Researcher: Which surface of the target, a DUF7700 domain-containing protein from a Poribacteria bacterium, does this minibinder cover?

Target: MAEITISAGGLEFRVEYRTFGGDRGPAVRVFGNVDGQDTQILRFDCFDHTPHYHYDPTGMDAYHFMDRAVTPDVVAYSLAQLRDNTKAMVKAAGYPDLASSVDGEAVANSIGDIRAAMEGAAAEAGAQ

Starting binder: RPEVLPEAEYERRVVELMRREGFSERQIAIFVAYIAESSSGEFDAEDFEDPEFVREVRAFVAAR

This is the structural model for those sequences.
């Protein structure tokens, strides 16, 4: 399944369907320009078995589990975090200058497109 | 078209890779348990062609 890119708020949201160690699910990676470098800032892996997300996945890589017993719709949870907290998460991932240029309202306005891409990726994988 | 491997073959190749990359036996056991728990069964041969695969395995076992 091809990667779908949504540009919003000074960031790129790259949606794909991933597999890892026998686990699987739709994922969204968040990229920004850090000193001229195309840099992965965040990733949400909405996997069937071990859904989780990363702050600064190519650097410090802070790994956070999502618990389906508490939040059964991990796609909706991830999108809510992006809708409401992207600027703060970019800063927490260690990129305060990039965070200062993030337009959170523009990100929030694009969540529907990101959701459609993630749901489409999951539906496409299930149909195969 | 991605090749899906049998679980036993995927595990064997992962263990070999992890030993080559210097993971401890404890770390290998953690990831082997994850392979066994991931009941979706989609063990993608392309993982072994992905230059980022080892880094993701390392992050996973470090979080445990």
């Amino acid at each position: 399944m091809a990667e779908i890119t949504i540009s919003a708020g000074g960031l790129e949201f790259r949606v794909e369907y991933r597999t890892f160690g026998g686990d699987r699910g739709p994922a969204v990676r968040v990229f920004g320009n850090v000193d001229g470098q195309d840099t992965q800032i965040l990733r949400f892996d909405c996997f069937d078995h071990t859904p989780h997300y990363h702050y600064d996945p190519t650097g410090m890589d802070a790994y956070h589990f999502m618990d389906r017993a508490v939040t059964p719709d991990v796609v909706a949870y991830s999108l809510a975090q992006l809708r409401d907290n992207t600027k703060a998460m970019v800063k927490a991932a260690g990129y305060p200058d990039l965070a200062s240029s993030v337009d959170g309202e523009a990100v929030a306005n694009s969540i529907g497109d990101i959701r459609a891409a993630m749901e489409g990726a999951a539906a496409e994988a299930g149909a195969q | 078209r991605p090749e899906v491997l049998p679980e036993a073959e995927y595990e064997r190749r992962v263990v070999e890779l992890m030993r080559r990359e210097g993971f401890s036996e404890r770390q290998i056991a953690i990831f082997v348990a994850y392979i066994a728990e991931s009941s979706s069964g989609e063990f993608d041969a392309e993982d072994f062609e992905d230059p980022e695969f080892v880094r993701e395995v390392r992050a996973f076992v470090a979080a445990r």

Modeller: A patch of strands and loops. The target's F20 lies against the binder's second and fourth helices, beside a turn formed by target G21 and G22, with target arginines R18 and R43 nearby. Every structure and outcome here is a computed estimate, not a measurement. The parent is the best design so far, and residues are the binder's unless assigned to the target.

Researcher: A59 grazes target D61 and Y63, and R64 rests on target F65. Is binding lower or higher after A59Y with R64G?

Modeller: Predicted lower, so the parent stays. The candidate has no reliable pose, leaving the cause unclear.

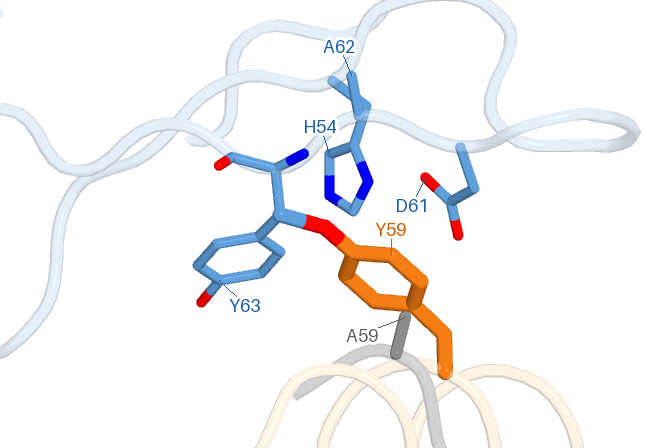
A59Y near target H54, D61 and Y63, with the old side chain gray, the new one orange and target residues blue. Throughout, dashed lines are the polar contacts of just the one model drawn; the text goes by what most predictions agree on, which may be fewer bonds.

Researcher: D47 only brushes target T19, F20 and G21. Is D47H worth making?

Modeller: Probably, yes. A gain is predicted, and this becomes the parent. H47 hydrogen-bonds to the side chain and backbone of target T19 and lies against T19 and F20. That likely outweighs R64 slipping off target F65.

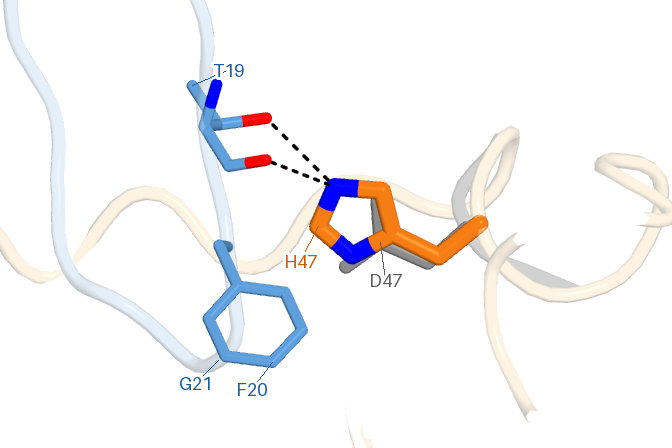
D47H beside target T19, F20 and G21.

Researcher: E37 skims target H49, while E56 forms salt bridges with target R18 and R43 and touches F20. Is E37G with E56D beneficial?

Modeller: Yes, greatly in the prediction, and both carry forward. D56 keeps those contacts despite nearby target D61. E52 gains salt bridges to target R18 and R29, and S40 meets target D48. The shorter acid may let the fourth helix settle against the arginines, though either mutation could contribute.

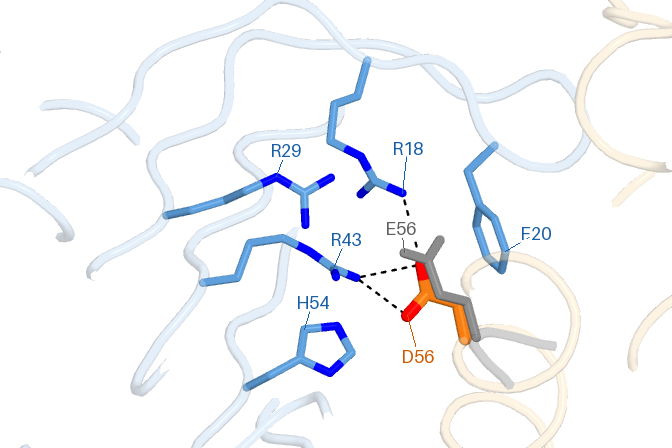
E56D among target R18, F20, R29 and R43.

Researcher: D44 hydrogen-bonds to target T19, and V57 touches target F20. Lower or higher after D44F with V57L?

Modeller: Neither; predicted binding is essentially the same, and the parent stays. F44 trades the hydrogen bond for packing on target T19, and L57 still meets F20. Both positions may be tolerant, or the effects may cancel.

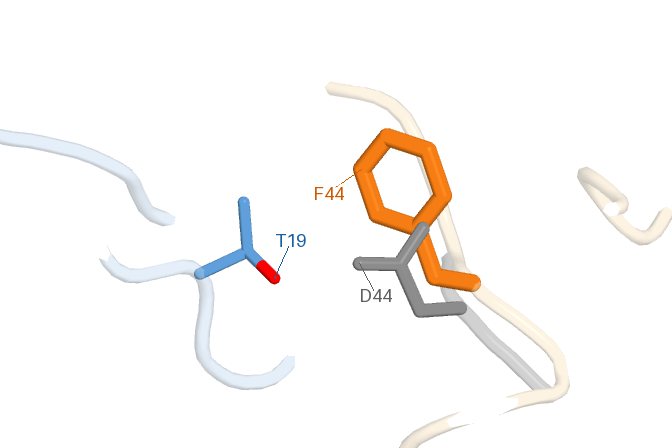
D44F beside target T19.

Researcher: D56 pairs with target R18 and R43. What about D56R?

Modeller: Binding is predicted to fall sharply, so it is dropped. No dependable pose emerges, but a positive charge facing arginines would presumably repel them.

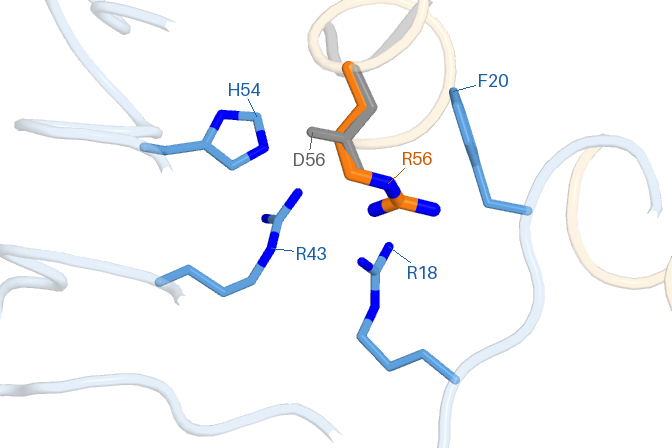
D56R laid onto the parent's pose, near target R18, F20 and R43.

Researcher: Y34 lies against target F20, D23 and T50, hydrogen-bonding to D23. Does Y34A help, together with D56E at the arginine site?

Modeller: No, the pair is predicted to be very detrimental, and the parent stands. E56 keeps the salt bridges, but A34 merely grazes target G21. Losing the ring is a plausible cause, though the longer acid may share the blame.

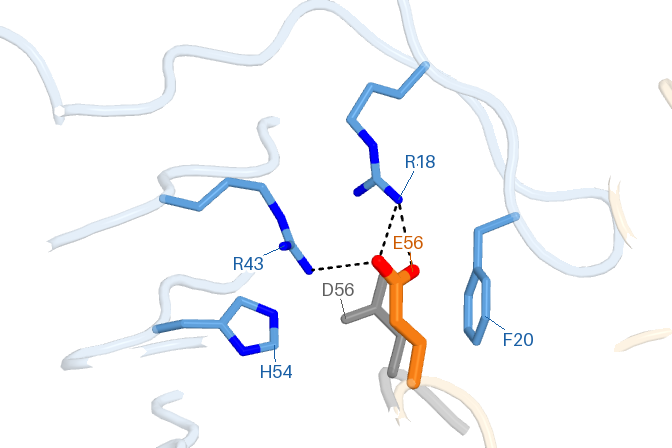
D56E near target R18, F20 and R43.

Researcher: Y10 rests on target G21 and hydrogen-bonds to its backbone, and R64 touches target F65 in this parent. Lower or higher after Y10R with R64Q?

Modeller: Far lower, by prediction, so neither is kept. The candidate cannot be placed with confidence. Y10's hold on the turn may matter, but these mutations cannot be separated.

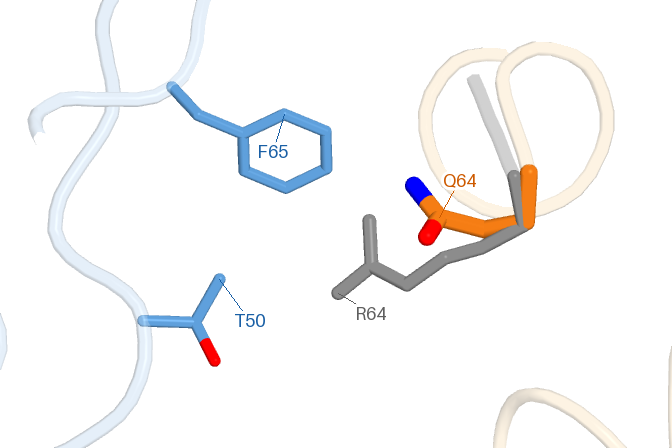
R64Q laid onto the parent's pose, near target T50 and F65.

Researcher: Y34 has its hydrogen bond to target D23, and S40 contacts target R24, D48 and H49. Is Y34F with S40D worthwhile?

Modeller: Probably; a gain is expected, making this the parent. F34 loses the hydrogen bond but keeps the packing and adds target G21. D40 retains just its bond to target H49. The hydroxyl at 34 seems dispensable, although neither mutation earns sole credit.

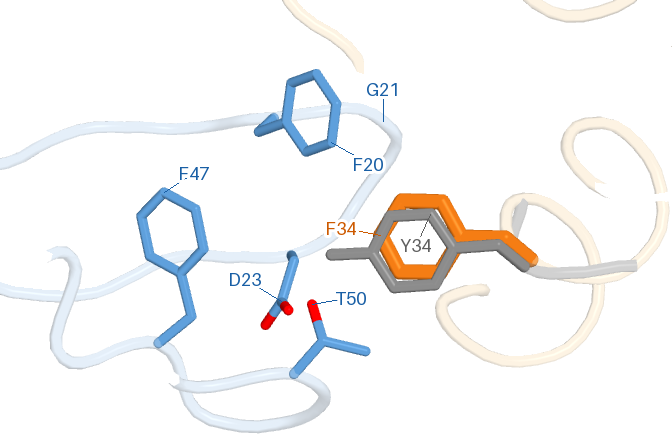
Y34F among target F20, G21, D23 and T50.

Researcher: G41 brushes target G22, and F53 sits on target F20. Is G41Q with F53V beneficial?

Modeller: No, a large loss is predicted, and the parent remains. Without a trustworthy pose, I can only suggest that valine covers target F20 poorly, or that the binder's loop needs glycine's flexibility.

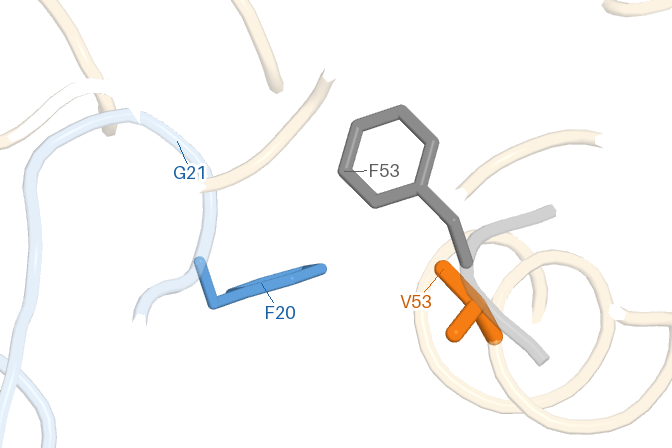
F53V laid onto the parent's pose, near target F20 and G21.

Researcher: F34 spans target F20, G21, D23 and T50, while R55 skims target P57, T58 and D61. Lower or higher after F34L with R55S?

Modeller: Predicted lower, so both are discarded. L34 reaches only target F20, S55 grazes target D61, and E52 loses target R18. Leucine probably covers less than a flat ring, though R55S may also cost something.

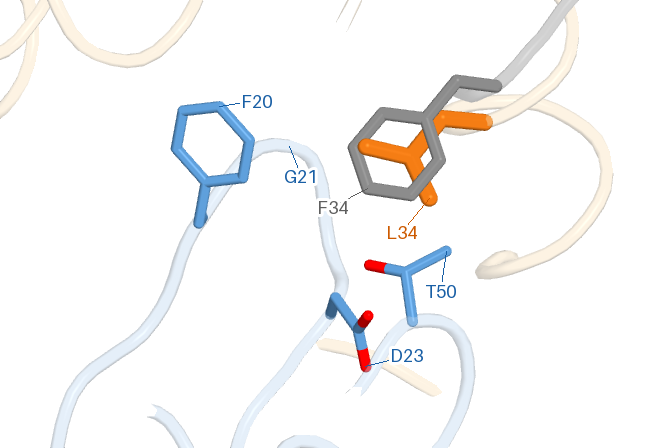
F34L near target F20, G21, D23 and T50.

Researcher: F31 leans on target F20 and G21. Is F31T worth it?

Modeller: Probably not; binding is predicted to fall, and F31 stays. T31 makes no lasting target contact, and F60 loses target T50. Threonine is likely too short to reach across.

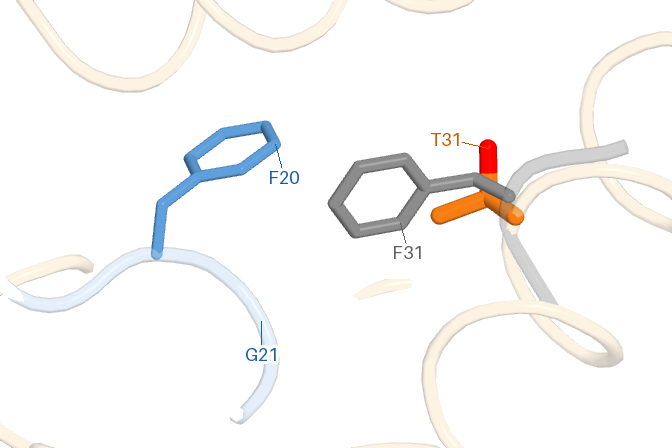
F31T near target F20 and G21.

Researcher: With F34 on the target's turn and D56 at its arginines, does restoring the originals through F34Y and D56E help?

Modeller: No, it is detrimental in the prediction, and the parent holds. Y34 regains the bond to target D23 and E56 keeps its salt bridges, but E52 loses target R18, R29 and R43. That fits the idea that aspartate at 56 helps its neighbour engage, without isolating it.

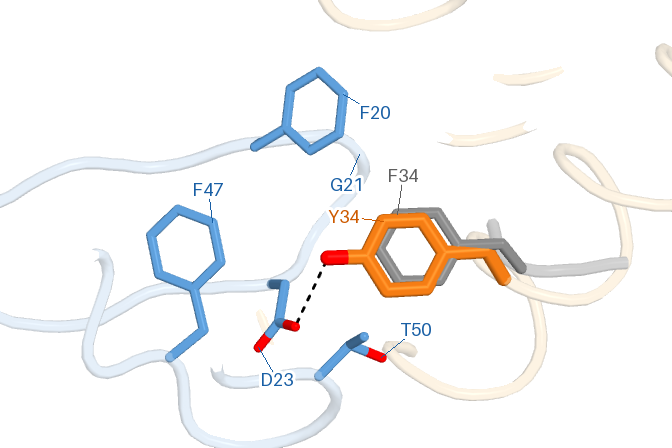
F34Y among target F20, G21, D23 and T50.

Researcher: F43 covers target G21 and G22. Lower or higher after F43M?

Modeller: Lower, as modelled, so the parent is unchanged. M43 touches target G22 but no longer G21, while S38 picks up target H49. Thinner coverage of the turn in this candidate may explain the loss.

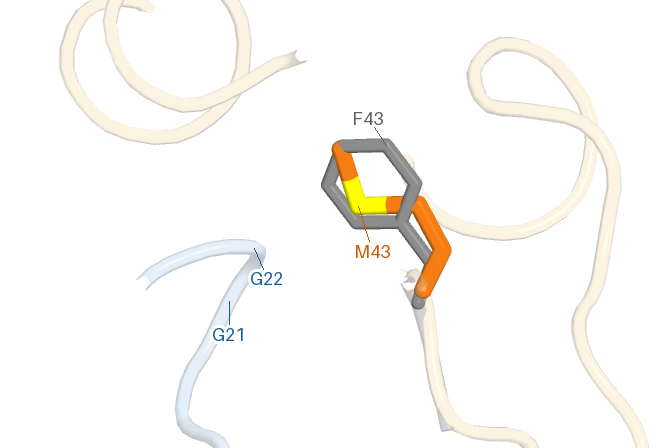
F43M beside target G21 and G22.

Researcher: Back to F34, lying across target F20, G21, D23 and T50. Is F34N worth trying?

Modeller: Probably not; a steep fall is predicted, and F34 stays. N34 hardly reaches target G21 and T50. As a lone mutation, this is the clearest sign that the site favors a large, mostly nonpolar side chain.

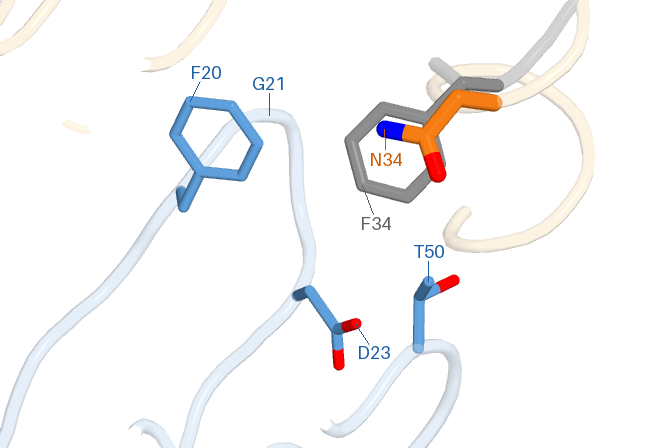
F34N near target F20, G21, D23 and T50.

Researcher: G37 skims target H49, and F43 covers the target's glycines. Is G37E with F43M beneficial?

Modeller: Yes, it is predicted to be, and this becomes the parent. M43 now reaches both glycines, and S38 hydrogen-bonds to target G22 and R24, though D40 loses target H49 and E52 loses target R18. Since F43M alone falls behind, G37E makes the difference here. E37 itself scarcely touches the target, so it may act by steadying its helix, as glutamate suits helices better than glycine.

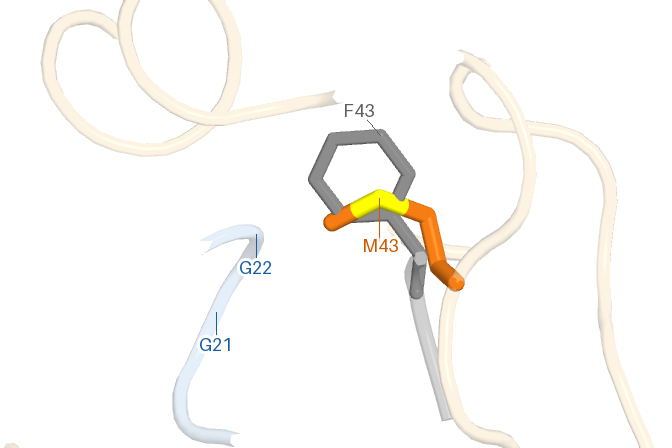
F43M, made together with G37E, beside target G21 and G22.

Researcher: D44 hydrogen-bonds to target T19, and R55 now rests on target T58. Lower or higher after D44S with R55S?

Modeller: Much lower in the prediction, so neither carries forward. Both serines make only glancing contact, S38 loses its bonds to the target's turn, and D40 nears the like-charged target D48. Shortening both side chains may let the binder shift, but their shares are unknown.

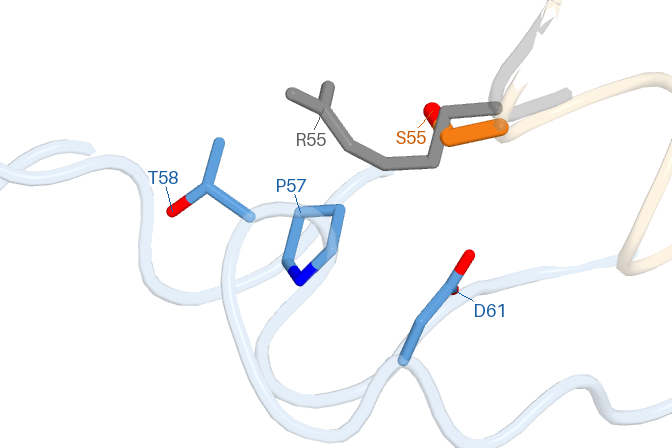
R55S near target P57, T58 and D61.

Researcher: E52 forms salt bridges with target R29 and R43 and hydrogen-bonds to target Q40, while R64 touches target F65. Is E52D with R64F worthwhile?

Modeller: Probably not; a large drop is expected, and the parent stays. F64 still meets target F65, but D52 has no stable target contact. Aspartate seems too short here, although R64F may contribute.

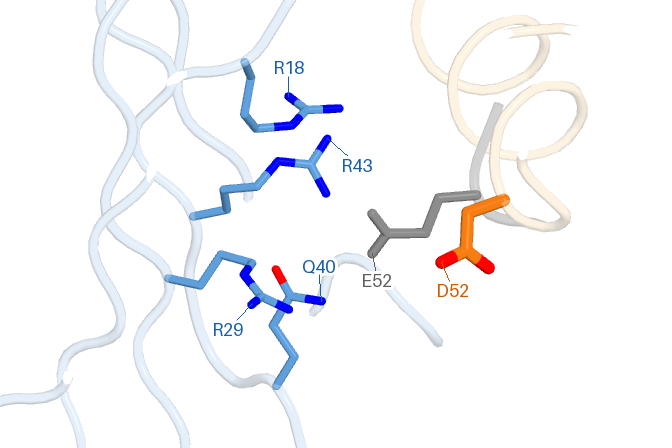
E52D near target R18, R29, Q40 and R43.

Researcher: Which design is best overall, and what does this target want?

Modeller: The design carrying Y34F, S40D, F43M, D47H and E56D, with E37 restored. It has a confidently modelled interface and is predicted to bind far better than the start.

Final binder: RPEVLPEAEYERRVVELMRREGFSERQIAIFVAFIAESSDGEMDAEHFEDPEFVRDVRAFVAAR

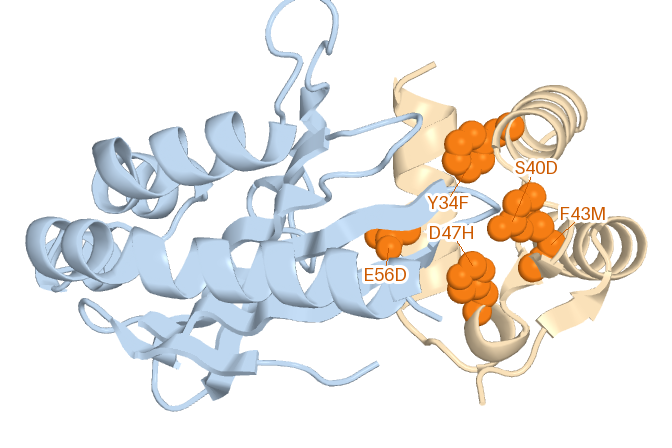
The final complex, with the target pale blue, the binder pale orange and side chains that differ from the start as orange spheres.

The predictions favor a nonpolar cluster around target F20, with aromatic rings at 31 and 34 supported by F53, V57 and F60. Along the target's T19 and glycine turn, they favor histidine at 47, with Y10, S38 and D44 supplying further hydrogen bonds. Methionine at 43 is favored only alongside E37. Facing the target's arginines, they favor acids of suitable reach, apparently long at 52 and short at 56, though those lengths come from paired mutations. They argue against a positive charge at 56, small or polar replacements for the rings at 31 and 34, and shortening 44 and 55 together.